Mutations in a minibinder against a bacterial single-stranded DNA-binding protein

The target is a single-stranded DNA-binding protein from Hyphomicrobiales, of a family that coats exposed DNA during replication and repair. The site is a set of strands and adjoining loops that mixes charged, polar and hydrophobic side chains.

Target sequence: MAGSVNKVILVGYLGADPDVRQMNSGDTVVNMRIATSESWRDRQTGERKEKTEWHSVVIFNEGLAKIAEQYLKKGSKVYIEGQLQTRKWQDQNGNDRYTTEIVLKQYRGELVMLGGGSRDDDEGESRSSRGKQGNHQQQSAGVRDLDDEIPF

Starting binder, 94 residues: DDELLRAILSGEFNPEEVYRALRRLFRAARRNRTARDEAERFLYILMEEDPDNALDYLYFIYKLDNADDGDERALEALAEEAFRILIRFRAANQ

Backbone model:
């Protein structure tokens, strides 16, 4: 048994529209920048402080990539499950570089749209009640889900 | 390899030699971890030098990581796609 876990969960907002590429093979791949924020009150000044972290999320899972392409845009709120991947490589000057992404691999990962609370038109997907599907291959890749069905 | 990278970035660019080198690079990468690391290094450098196509290069890295050993046709298609991107990159930087 491996005895390890590599899972990243984010709830945050897209900082820009997704970057989408269609390959000659027909595959779709997506990159997104997702912001997460923390806020607190500074004990010494009483002022509200905020810190935002930016995360690079890459979706190789084709079903989820197509959902991201079709429905997500700058400001969309999402729930993501993926895996952290860091690669070490050497640049042209011989310096070590490290590139980290959160990856939704083929047949893995979760992407759930959380509704645009900040948009005016949201009754949200309150109507996105379940479309149950019994198809169960790599279910993290499907949109079958617990509570957060895609409304289509 | 550094020689291919230098040819692409310097503009001393013989298309036929670059195409052959790309095919060789991708073919070696599927069977040998060290060659795969070298191919991925090449692609990561290109992601920085040609950021408009960074997602394409990252896709190639992903496909190399997940290639079946016997799927030479897919790797040929990948090399061909990479070649088209690099030709356009060079033309845009003339």
């Amino acid at each position: 048994m491996a005895g390890s876990v590599n899972k990243v969960i984010l709830v945050g907002y897209l900082g820009a529209d997704p970057d989408v590429r269609q390959m000659n093979s027909g595959d779709t791949v997506v990159n997104m920048r997702i912001a997460t924020s923390e806020s607190w009150r500074d004990r010494q000044t009483g002022e509200r402080k905020e810190k935002t972290e930016w995360h690079s999320v890459v979706i190789f899972n084709e079903g989820l990539a197509k959902i991201a392409e079709q429905y997500l845009k700058k400001g969309s709120k999402v729930y993501i499950e993926g895996q952290l991947q860091t690669r070490k490589w050497q640049d042209q000057n011989g310096n070590d570089r490290y590139t980290t992404e959160i990856v939704l691999k083929q047949y893995r990962g979760e992407l759930v749209m959380l509704g645009g609370g900040s948009r005016d038109d949201d009754e949200g997907e309150s109507r996105s009640s379940r479309g149950k599907q019994g198809n169960h291959q790599q279910q993290s890749a499907g949109v079958r889900d617990l509570d957060d069905e895609i409304p289509f | 390899d550094d020689e291919l990278l230098r040819a692409i970035l310097s503009g001393e660019f013989n298309p036929e030699e670059v195409y052959r080198a790309l095919r060789r690079l991708f073919r070696a990468a599927r069977r040998n971890r060290t060659a795969r690391d070298e191919a991925e290094r090449f692609l990561y450098i290109l992601m920085e030098e040609d950021p408009d196509n960074a997602l394409d290069y990252l896709y190639f890295i992903y496909k190399l990581d997940n290639a079946d050993d016997g799927d030479e046709r897919a790797l040929e298609a990948l090399a061909e796609e990479a070649f088209r991107i690099l030709i356009r990159f060079r033309a845009a930087n003339q």

The binder meets the site mainly through helices 3 and 4, with a smaller contribution from helix 5. All structures and binding effects described here come from computation, and none from experiment. Each mutant is made from, and compared with, the best design so far.

1. E81M makes predicted binding much weaker. In helix 5, the binder's E81 rests against target M23 and N24 and hydrogen-bonds to the N24 backbone. Methionine cannot replace that polar contact well, which may explain why the mutant has no reliable modelled placement.

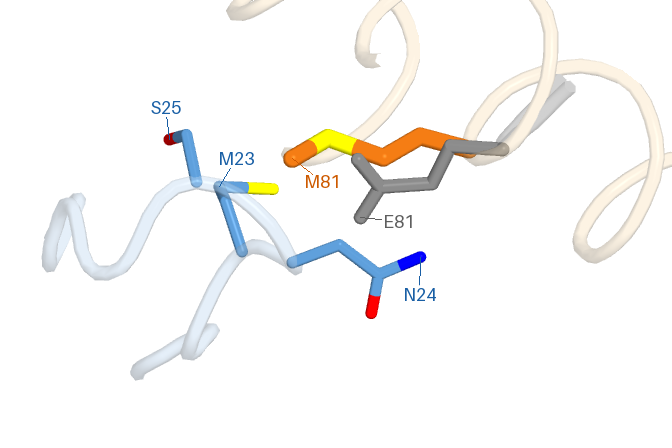
E81M beside target M23, N24 and S25, with the old side chain gray, the new one orange and target residues blue, as in all close-ups. In every panel, a dashed line is a polar contact in that particular model; the text goes by what most predictions agree on, which may be fewer bonds.

2. With R41L, predicted binding is greatly reduced. R41, in helix 3, lies on target Q90 and hydrogen-bonds to the backbone of Q90 and D91. A leucine side chain has no donor for this strand edge, a likely reason that the complex becomes uncertain.

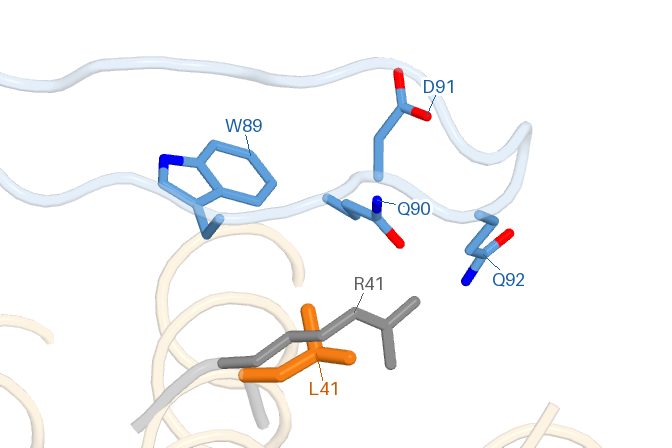
R41L near target W89, Q90, D91 and Q92.

3. K63Y is expected to be a much weaker binder. The helix 4 lysine forms a salt bridge with target D27. Tyrosine removes the charge and adds a bulky ring, and either could account for the failure to dock convincingly.

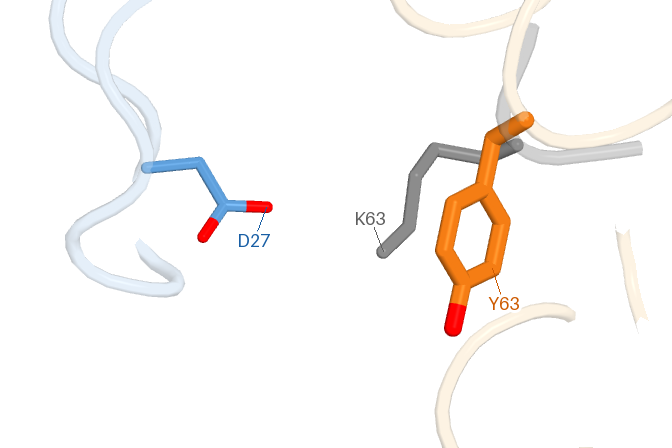
K63Y overlaid on the earlier pose, with target D27.

4. For E48K, predicted binding is far weaker. E48, in helix 3, leans on target W89 and pairs with R97. Reversing its charge presumably turns attraction to R97 into repulsion, and no dependable binding mode emerges.

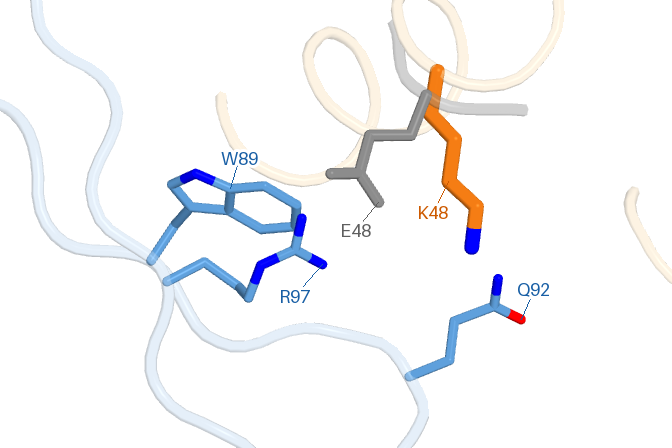
E48K overlaid on the earlier pose, with target W89, Q92 and R97.

5. Y59E sharply reduces predicted binding. From helix 4, Y59 covers target M23, D27 and V29 and hydrogen-bonds to S25 and D27. Glutamate lacks the ring and would bring negative charge close to D27, both plausible reasons why the mutant's position on the target is unresolved.

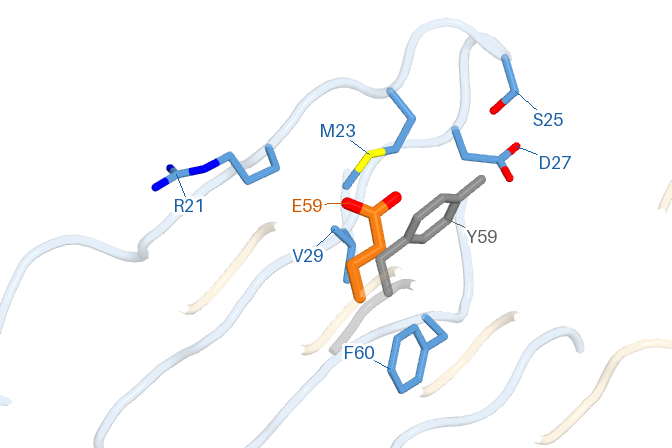
Y59E overlaid on the earlier pose, with target R21, M23, S25, D27, V29 and F60.

6. D56Y improves predicted binding and becomes the best design so far. D56, in helix 4, contacts target R21 and forms a salt bridge with it. Tyrosine gives up the bridge but stays against R21 and also reaches M23, so broader packing seems to outweigh the lost charge pair. Elsewhere, the binder's Y59 gains contact with target F60 and loses its S25 hydrogen bond, while its I45 leaves target D91.

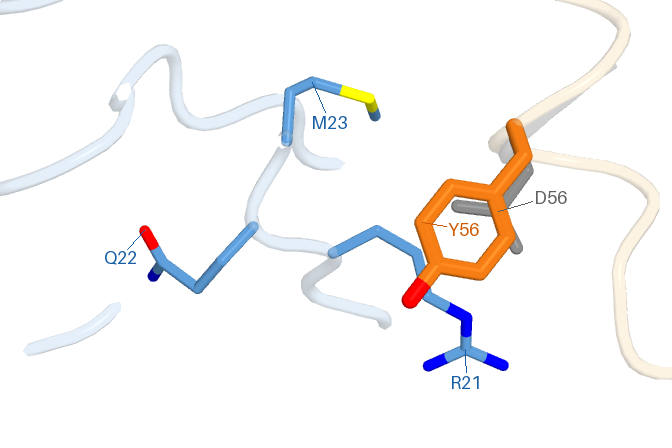
D56Y beside target R21, Q22 and M23.

7. Predicted binding is much weaker with D52R. D52, in the loop before helix 4, hydrogen-bonds to target R21 through its own backbone. Arginine could in principle keep that bond, yet the mutant cannot be placed with confidence. Repulsion from R21 or a disturbed loop may be responsible.

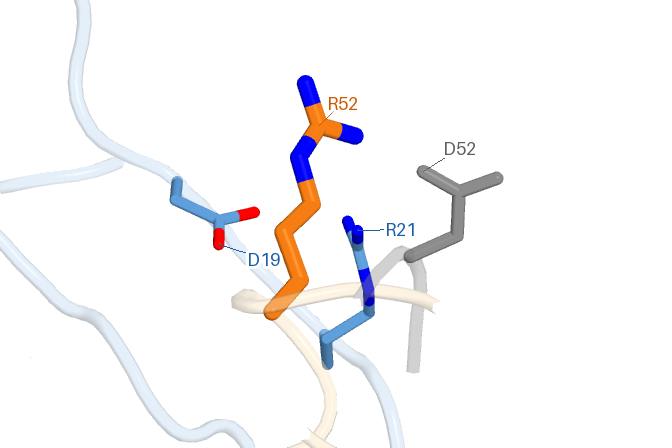
D52R overlaid on the earlier pose, with target D19 and R21.

8. R41Q is expected to be a weaker binder. Glutamine keeps the packing and backbone hydrogen bond at target Q90 and adds contact with W89, but loses the bond to D91. The binder's Y59 regains target S25, and its E81 slips off M23. Taken with R41L, this suggests that the position needs hydrogen-bond donors, with the longer arginine able to span two backbone sites.

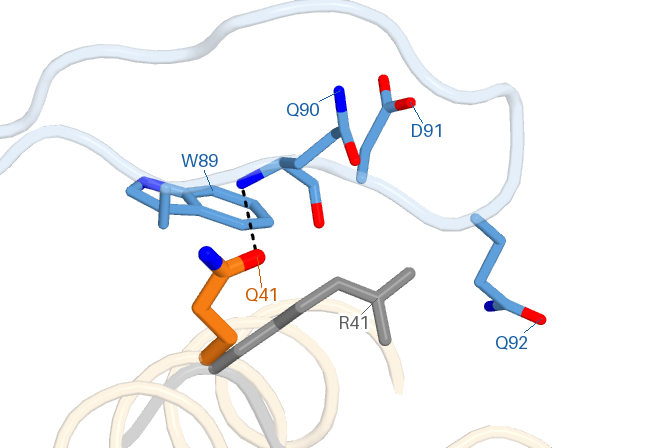
R41Q near target W89, Q90, D91 and Q92.

9. R84K leaves predicted binding essentially unchanged and is not kept. Both residues only graze target N24 from helix 5, as fits a peripheral position that accepts either basic side chain. The hydrogen bond from binder Y59 to target S25 reappears without evident benefit.

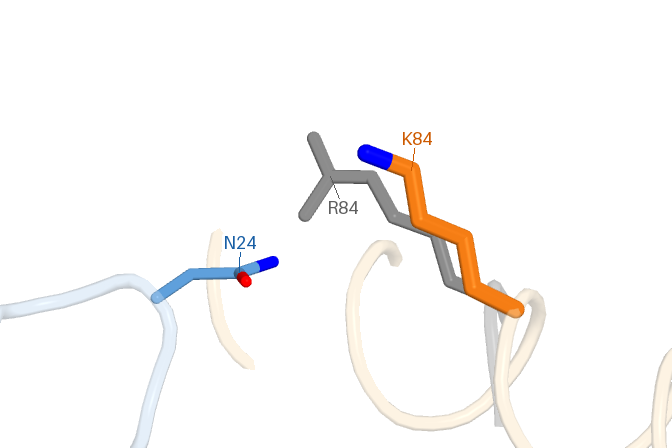
R84K near target N24.

10. With L55I, predicted binding is about the same, so leucine stays. L55, in helix 4, sits on target D19, V20, R21, V29, V30 and N31, and isoleucine keeps all but V20. Elsewhere, contacts with target D91 and S25 return, while the binder's L58 and E81 lose target V58 and M23, respectively. Either branched hydrophobic residue appears to fill this patch.

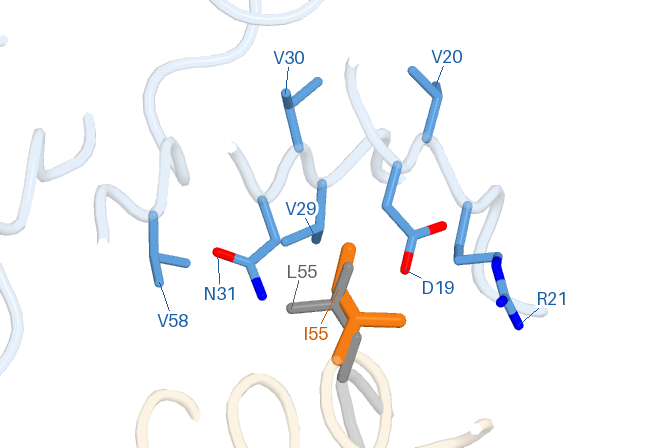
L55I among target D19, V20, R21, V29, V30, N31 and V58.

11. E49H has no clear effect on predicted binding and is not retained. Histidine, like glutamate, hydrogen-bonds from helix 3 to target Q92. That partner is neutral, so polarity probably matters more here than charge.

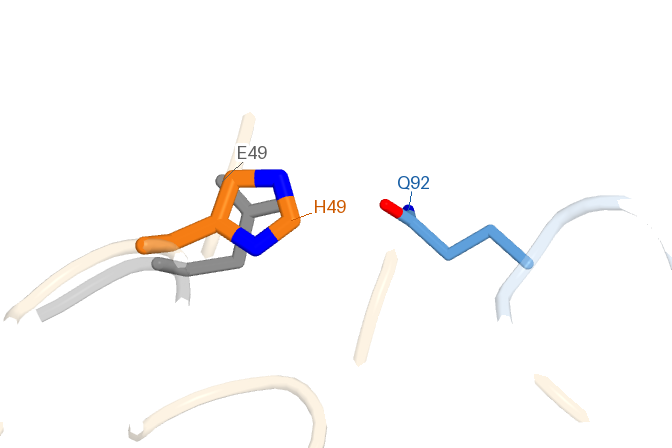
E49H beside target Q92.

12. Predicted binding is effectively unchanged by I45L, and isoleucine is kept. I45, in helix 3, lies against target W89 and Q92. Leucine preserves both contacts and adds D91, but the similar side chain brings no apparent advantage.

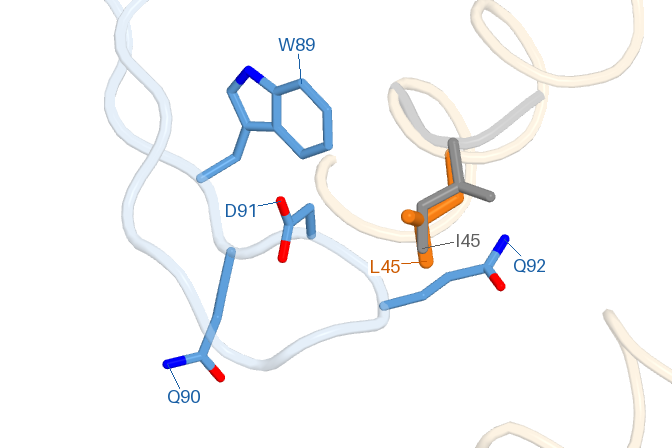
I45L with target W89, Q90, D91 and Q92, the old binder superimposed on the new pose.

13. L55E is expected to be a far weaker binder. It puts a carboxylate where leucine covers target V20, V29 and V30, close to acidic D19, and the model yields no trustworthy complex. Since isoleucine is tolerated, the likely cost is burying a charge in a patch suited to hydrocarbon.

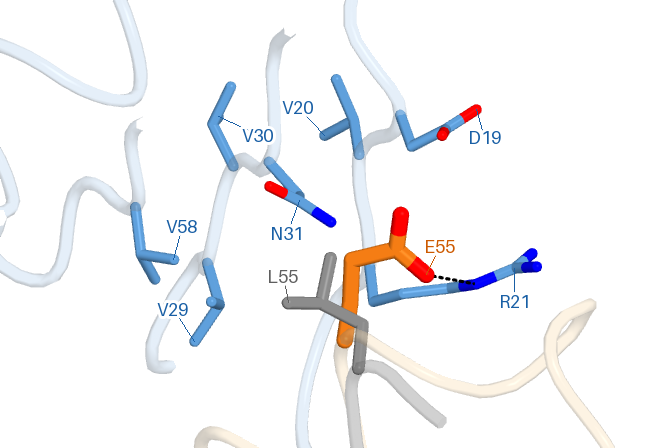
L55E among target D19, V20, R21, V29, V30, N31 and V58.

14. Y56L greatly reduces predicted binding. The ring that lies across target R21 and M23 is removed, and the docking becomes unreliable. Hydrophobicity alone seems insufficient, as leucine offers R21 neither the flat aromatic face of tyrosine nor the opposite charge of the original aspartate.

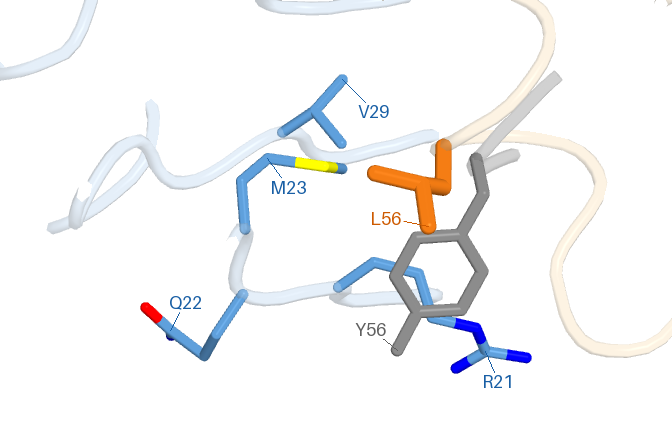
Y56L overlaid on the earlier pose, with target R21, Q22, M23 and V29.

15. With L58R, predicted binding is much stronger, and the mutant becomes the best design so far. The binder's L58, in helix 4, touches target V58 and E101. Arginine leaves V58, lies against F60 and E101, hydrogen-bonds to Q85 and forms a salt bridge with E101. These polar partners, which leucine cannot satisfy, probably explain the gain. It comes despite the nearby like charge of target R87 and the loss of packing by binder Y44 on target T99 and binder I61 on target R87.

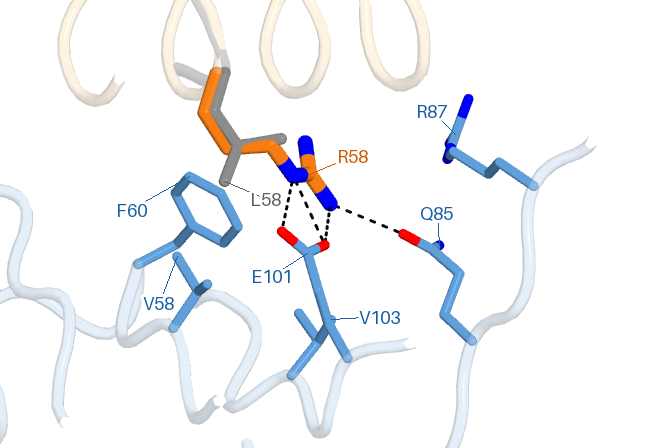
L58R among target V58, F60, Q85, R87, E101 and V103.

16. G70I improves predicted binding and is carried forward. Neither residue at this binder loop position makes lasting contact with the target. Elsewhere, binder Y44 recovers its packing on target T99 and Y59 its hydrogen bond to S25, while binder L5 leaves target Q92. The effect may be indirect, through a less flexible loop, but the contacts do not establish a cause.

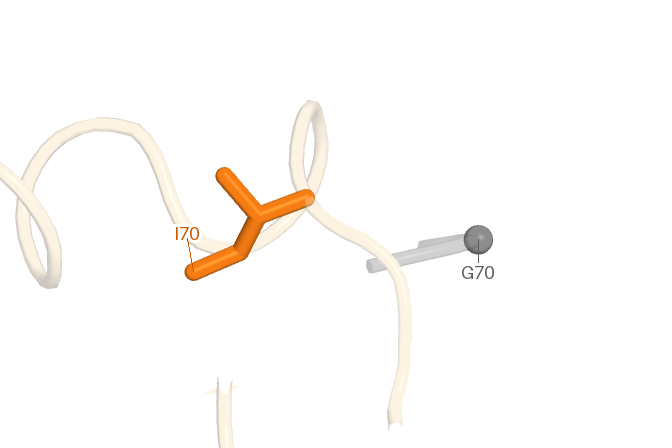
G70I with the old binder superimposed on the new pose and no target residue close enough to draw.

17. Y62I makes predicted binding much weaker. Y62, in helix 4, rests on target F60 and hydrogen-bonds to the Q106 backbone. Isoleucine still touches F60 but loses the bond, and a restored salt bridge between binder K63 and target D27 does not compensate. The hydroxyl, the aromatic ring or both appear to be needed.

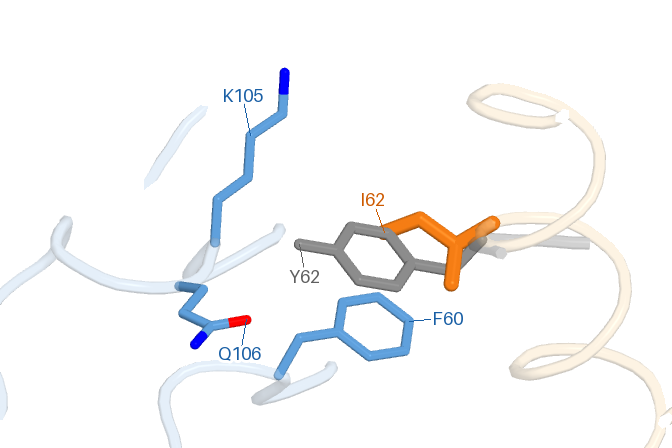
Y62I beside target F60, K105 and Q106.

The best design overall is D56Y+L58R+G70I, which has a confidently modelled interface and is expected to be a much stronger binder than the starting design.

Final sequence: DDELLRAILSGEFNPEEVYRALRRLFRAARRNRTARDEAERFLYILMEEDPDNALYYRYFIYKLDNADDIDERALEALAEEAFRILIRFRAANQ

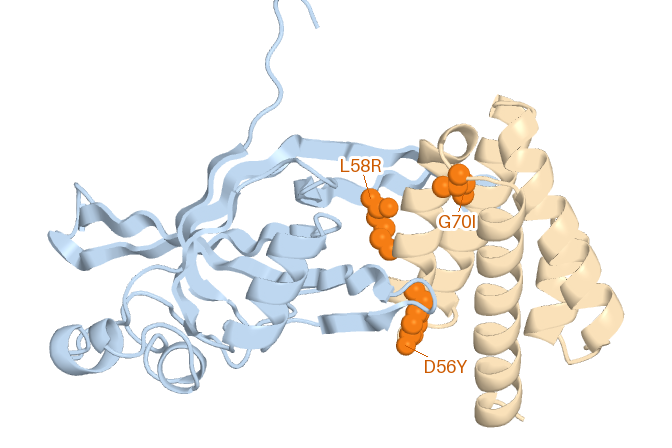
The whole final complex, with the target pale blue, the binder pale orange and side chains that differ from the start as orange spheres.

The predictions favor a binder whose helix 4 combines packing with well-placed polar groups: leucine or isoleucine at 55 over target V29 and V30, tyrosine at 56 across R21 and M23, arginine at 58 for E101 and Q85, and tyrosines at 59 and 62 that both pack and hydrogen-bond. On helix 3, they favor arginine at 41 for the target's Q90 and D91 backbone and glutamate at 48 opposite R97. They also support keeping binder D52, K63 and E81, with isoleucine at 70. Binder E40, Y44 and D65 surround target R87 but are untested, while positions 45, 49 and 84 tolerate the substitutions tried. The changes to avoid, by these predictions, are charge reversal near target R21 or R97, acidic residues at binder positions 55 and 59, and aliphatic replacements for the interface tyrosines or for side chains that bond to the target's backbone.